A tryptophan sits in a loop of our target, a YdhG-like domain-containing protein from Actinomycetes, and we are going to follow a nanobody modelled against the surface around it. Every structure here, and every verdict on whether a mutation helps, hurts or leaves binding alone, comes from computation, not measurement.

Here is the target: MAEKPPDSVDEYLAAFPAEERAVLEEIRQTIRRAAPTAVESISYGMPTFSVQGHSLLYFAGWKHHVAVYAIPTMSPALEKELVNFRKAKDTLNFPLTRPMPYDLIDRLTRAVIDLRGSTQR

And here is the starting nanobody: EVQLVESGGGVVQPGGSLRLSCAASGFTVSDYDMAWYRQAAGIERELIASIWYNGPKMYVDSVKGRFTISRDNSENTMYLQMNSLRAEDTGLYYCARQDELEPGHFYWGQGTLVTVSS

Numbering runs sequentially along each chain. That tryptophan is the target's Trp62, met by the binder's Tyr53 in CDR2 and Gln98 and Glu100 in CDR3. Each variant is made from, and compared with, the best design so far, which we call the template.

## Variant 1: position 58

We begin in CDR2 with phenylalanine in place of Met58, and predicted affinity increases sharply. Methionine lies along the target's Glu3, Lys4 and Pro5; the ring also reaches Pro6, and binder Tyr59 gains a backbone hydrogen bond to Glu3. Aromatic rings stack well on prolines, which may explain the gain. This becomes the template.

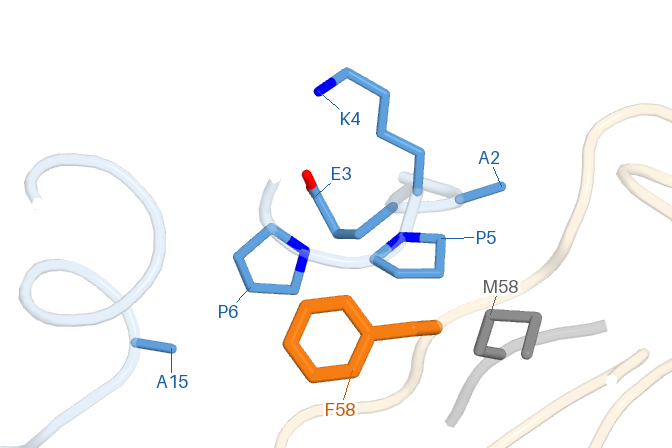
Phenylalanine (orange) in place of Met58 (gray), with target residues (blue) including Pro5 and Pro6. These views use one predicted model apiece and draw its polar contacts as dashes; the discussion ignores those that don't recur across predictions.

## Variant 2: position 58

With serine in place of Phe58, the design ranks far lower. Of the ring's four target partners, serine keeps only Glu3, and it is probably too small to cover this stretch.

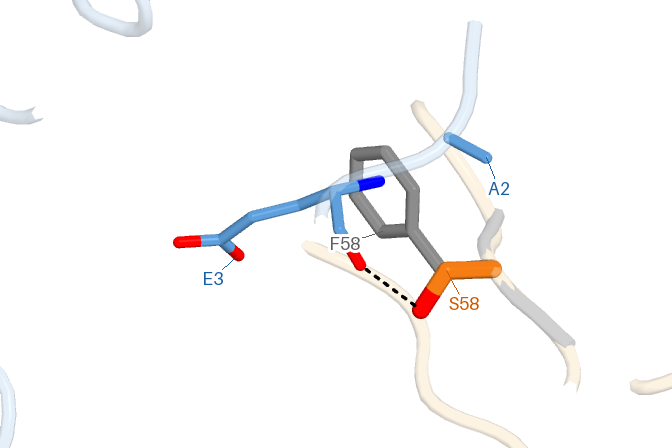
Serine in place of Phe58 near target Ala2 and Glu3, with the template overlaid on the new pose.

## Variant 3: positions 53 and 58

Histidine in place of Tyr53, with tyrosine in place of Phe58, is predicted to impair binding badly. Histidine keeps the target's Phe16 and Trp62 but loses Lys63, while the new tyrosine misses Pro6. Both mutations look conservative, and either could be responsible.

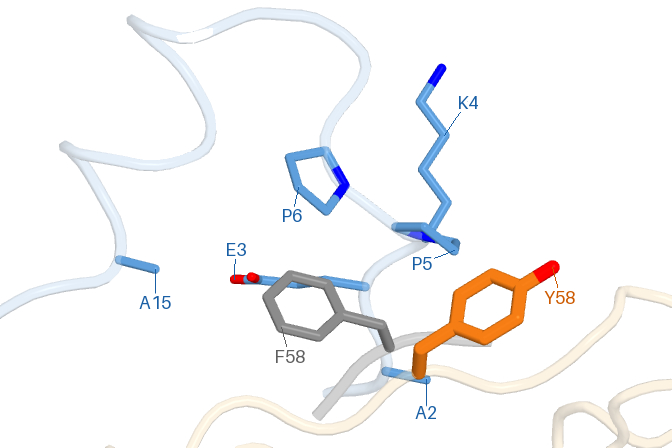
Tyrosine in place of Phe58, beside target Glu3 through Pro6.

## Variant 4: position 31

In CDR1, tyrosine in place of Asp31 greatly decreases predicted affinity. Tyrosine still rests against the target's Lys63, but the salt bridge is gone, so the negative charge seems to be what counts.

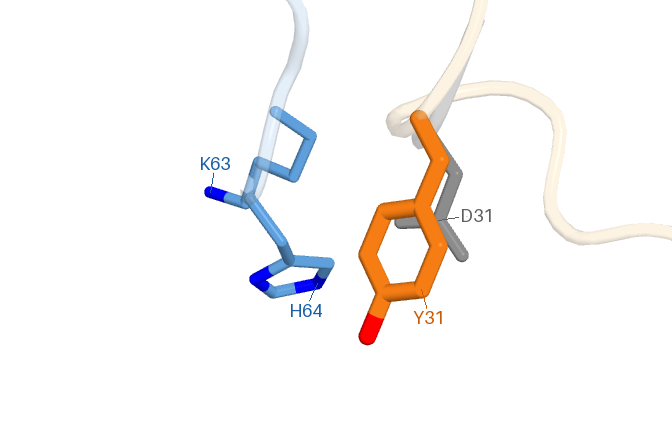
Tyrosine in place of Asp31, with target Lys63 and His64.

## Variant 5: position 33

Nearby, asparagine in place of Asp33 ranks higher and joins the template. Both residues lean on the target's Trp62, so the contacts don't explain the gain. Perhaps a neutral amide is easier to bury against that ring than a charge.

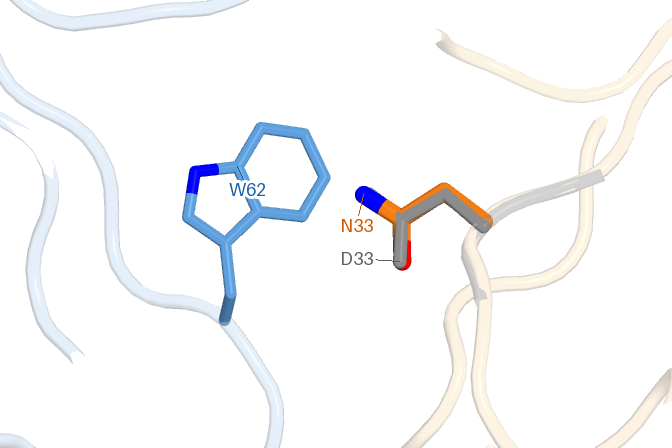
Asparagine in place of Asp33, beside target Trp62.

## Variant 6: positions 59 and 103

Methionine in place of Tyr59 and isoleucine in place of Pro103 leave predicted affinity about level. Methionine preserves the backbone hydrogen bond to target Glu3. In CDR3, isoleucine inherits the target's Tyr44, Met46 and Tyr69 and adds its Tyr58, without evident benefit. We keep the template.

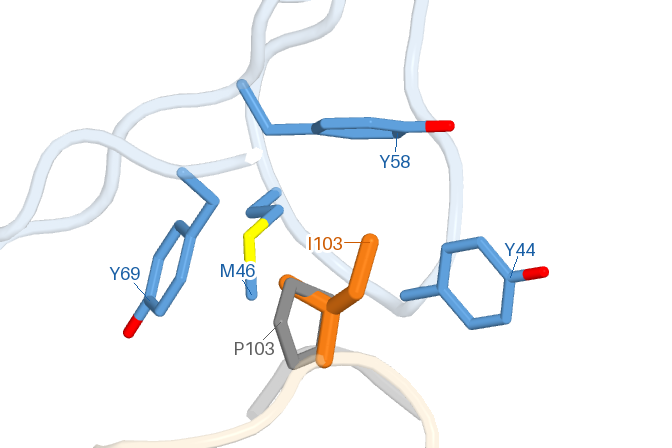
Isoleucine in place of Pro103, among target Tyr44, Met46, Tyr58 and Tyr69.

## Variant 7: positions 58 and 59

Now take proline in place of Phe58 and arginine in place of Tyr59: the variant ranks far lower. The pose shifts, both residues merely graze the target's N-terminus, and the backbone bond to its Glu3 disappears. Proline may distort the strand, though we can't separate the two mutations.

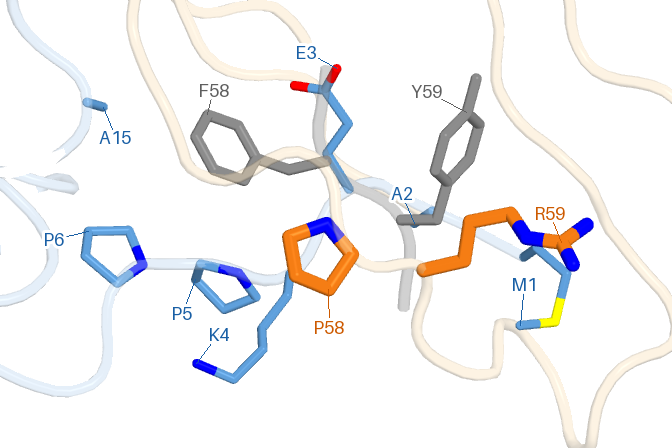
Proline in place of Phe58 and arginine in place of Tyr59, with target Met1 through Pro6.

## Variant 8: positions 57 and 100

Asparagine in place of Lys57, with isoleucine in place of Glu100, decreases predicted affinity steeply. Position 57 stays at the fringe. Isoleucine keeps the target's Trp62 and the backbone bond to Tyr69, and even adds Met46. The contacts give no clear reason, although losing glutamate's polar tip is a candidate.

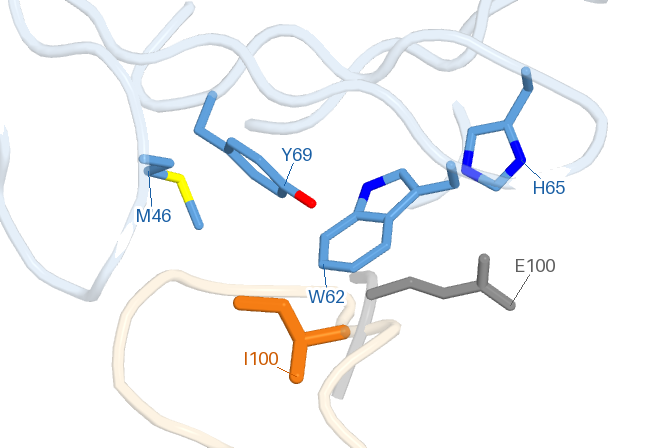
Isoleucine in place of Glu100, with target Met46, Trp62, His65 and Tyr69.

## Variant 9: position 101

Asparagine in place of Leu101 ranks about the same, and the template stands. Either residue touches the target's Lys87 and bonds to Thr91 through its backbone, which presumably makes the side chain less important.

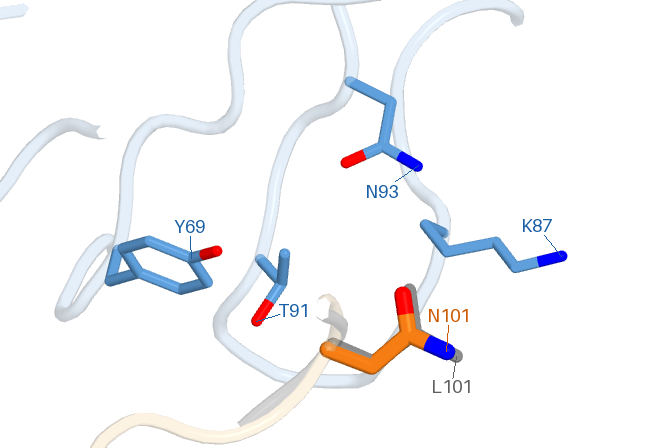
Asparagine in place of Leu101, near target Lys87 and Thr91.

## Variant 10: position 57

Arginine in place of Lys57 is predicted to make little difference, and is not kept. The charge is conserved, and both side chains only brush the target's Glu3.

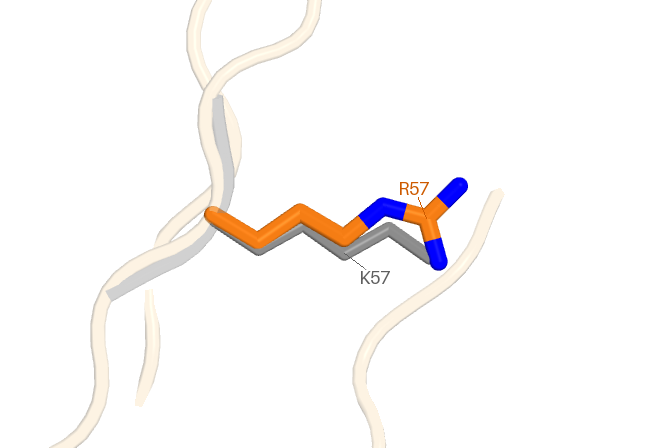
Arginine in place of Lys57, with no target residue near enough to draw.

## Variant 11: position 53

With arginine in place of Tyr53, predicted affinity decreases sharply. Tyrosine contacts the target's Phe16, Trp62 and Lys63 and hydrogen-bonds to the Trp62 backbone; arginine retains only the packing against Trp62. Binder Trp52 also loses much of its contact, suggesting that the two rings work together.

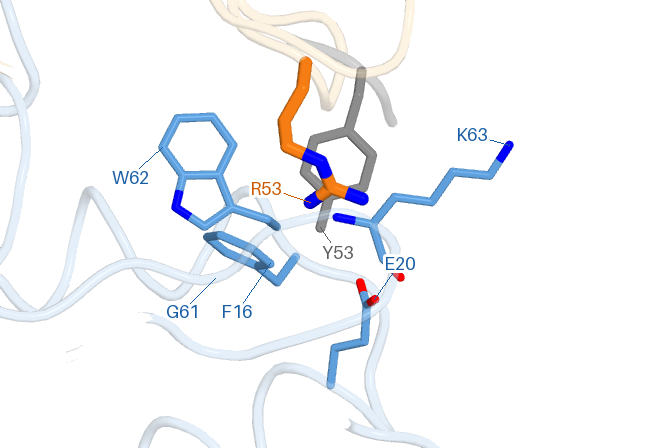
Arginine in place of Tyr53, with target Phe16, Glu20, Trp62 and Lys63.

## Variant 12: positions 33 and 58

Methionine in place of Asn33, plus tyrosine in place of Phe58, ranks far lower. Methionine hardly reaches the target's Trp62, and tyrosine gives up Lys4 and Pro6. Tyrosine has now missed that proline twice, but always alongside another mutation, so its hydroxyl is only a suspect.

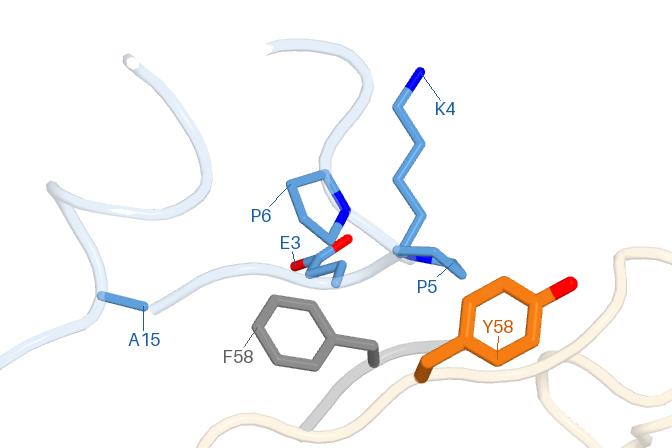
Tyrosine in place of Phe58, alongside target Glu3 through Pro6.

## Variant 13: position 54

Histidine in place of Asn54, in CDR2, leaves the ranking essentially unchanged. It preserves the hydrogen bond to the backbone of target Ala15, and extra packing against Phe16 and Pro17 brings no apparent reward. Asparagine stays.

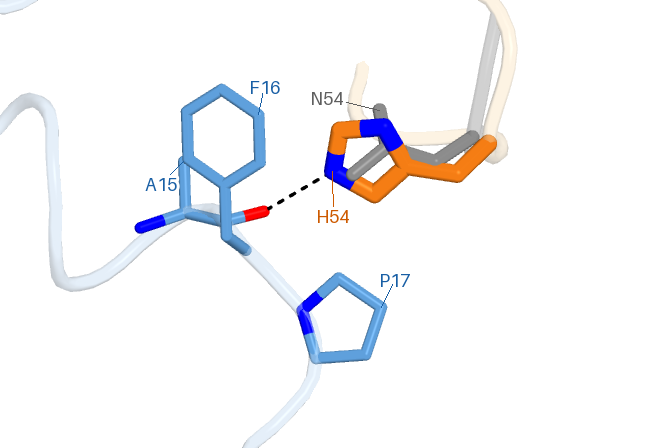
Histidine in place of Asn54, with target Ala15, Phe16 and Pro17.

## Variant 14: position 54

Valine in place of Asn54 is predicted to impair binding severely. It sits against the target's Ala15 and Phe16, but its side chain cannot hydrogen-bond. Set beside histidine, this suggests that the bond matters more here than packing.

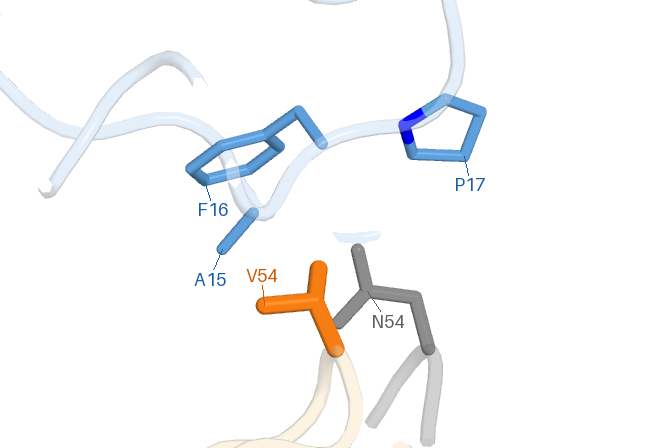
Valine in place of Asn54, with target Ala15, Phe16 and Pro17.

## Variant 15: positions 100 and 103

Put glutamine in place of Glu100 and phenylalanine in place of Pro103, and predicted affinity decreases greatly. Neither residue holds a stable contact, and CDR3 loses its backbone bonds to target Tyr69 and Thr91. The ring may be too bulky, or the lost charge may matter.

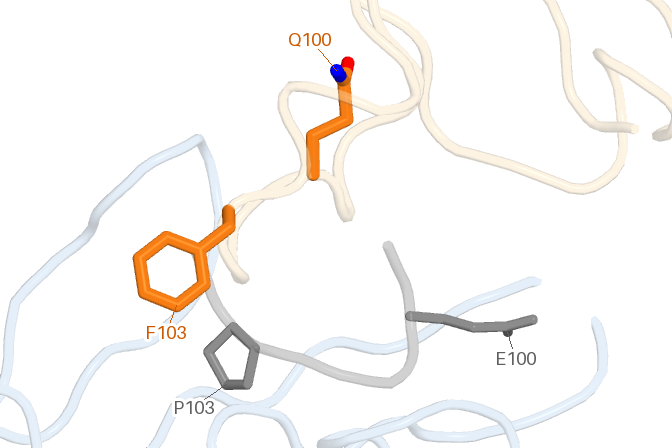
Glutamine in place of Glu100 and phenylalanine in place of Pro103, with the template overlaid on the new pose.

## Variant 16: positions 56 and 102

Lysine in place of Pro56, with valine in place of Glu102, is predicted to improve binding, and both enter the template. As before, position 56 lies against target Ala15 and position 102 skims Tyr69. Binder Asn54 gains contact with target Pro17, while binder Tyr53 loses its bond to the Trp62 backbone. None of this clearly explains the gain or singles out either mutation.

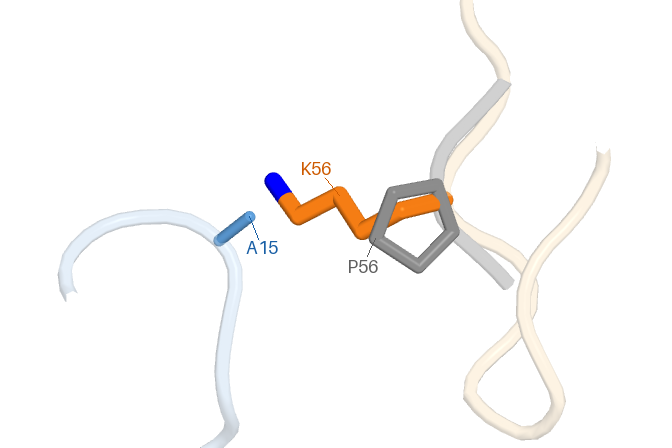
Lysine in place of Pro56, beside target Ala15.

## Variant 17: positions 54 and 59

Aspartate in place of Asn54, with leucine in place of Tyr59, ranks far lower. Leucine keeps tyrosine's contacts, but aspartate, lacking a side-chain donor, loses the bond to target Ala15, making it the likelier cause. Farther away, the salt bridge to target Lys63 also breaks.

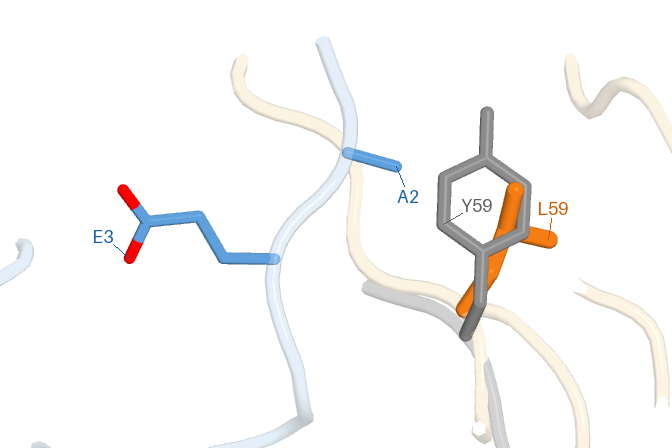
Leucine in place of Tyr59, with target Ala2 and Glu3.

## Variant 18: position 101

With isoleucine in place of Leu101, predicted affinity holds about steady, and the template is unchanged. Contact with target Lys87 goes, but the backbone bond to Thr91 again survives.

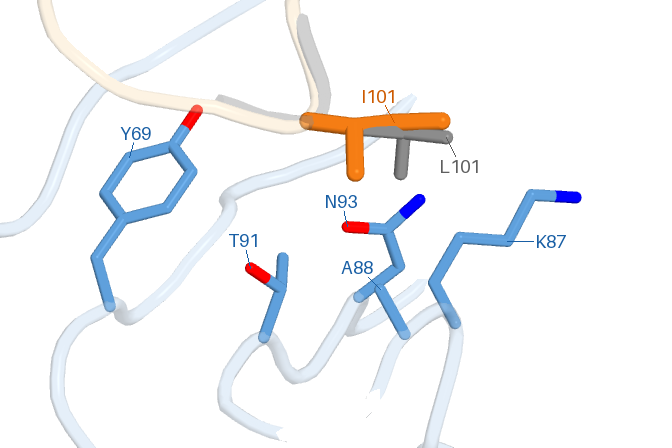
Isoleucine in place of Leu101, near target Lys87, Ala88 and Thr91.

## Variant 19: positions 52 and 53

Phenylalanine in place of Trp52 and leucine in place of Tyr53 decrease predicted affinity markedly. The pose moves: position 52 trades the target's Pro6, Tyr12, Ala15 and Phe16 for Pro5, and leucine keeps only Trp62. The smaller pair probably cannot fill this surface.

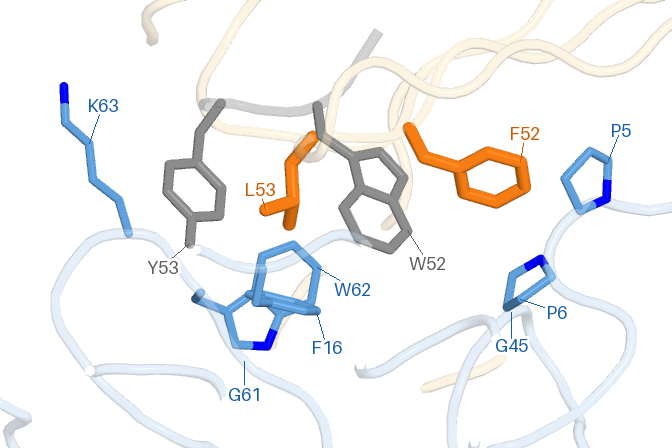
Phenylalanine in place of Trp52 and leucine in place of Tyr53, with target Pro5, Pro6, Phe16 and Trp62.

## What this target wants

The best design overall is variant 16: EVQLVESGGGVVQPGGSLRLSCAASGFTVSDYNMAWYRQAAGIERELIASIWYNGKKFYVDSVKGRFTISRDNSENTMYLQMNSLRAEDTGLYYCARQDELVPGHFYWGQGTLVTVSS

It carries the new residues Asn33, Lys56, Phe58 and Val102, ranks far higher than the start, and has a confidently predicted interface.

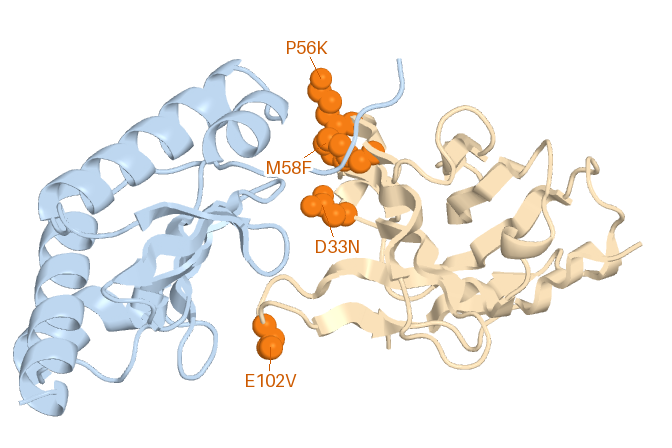
The final complex, with the target pale blue, the binder pale orange and the mutated side chains as orange spheres.

The predictions favor an aromatic CDR2, with Phe58 on the target's N-terminal prolines and Trp52 and Tyr53 spanning the surface from its Pro6 to its Trp62. Around that core, they favor a negative charge at binder position 31 for target Lys63, asparagine over aspartate at 33, and a hydrogen-bond donor at 54 for the target's Ala15 backbone. Lys56 and Val102 are favored as a pair.

In CDR3, Glu100 is best retained, with proline or perhaps isoleucine at 103. Binder positions 59 and 101 bond through their backbones and tolerate some variety. What the predictions warn against is shrinking or replacing the rings at 52, 53 and 58, and trading a salt bridge or hydrogen bond for packing alone.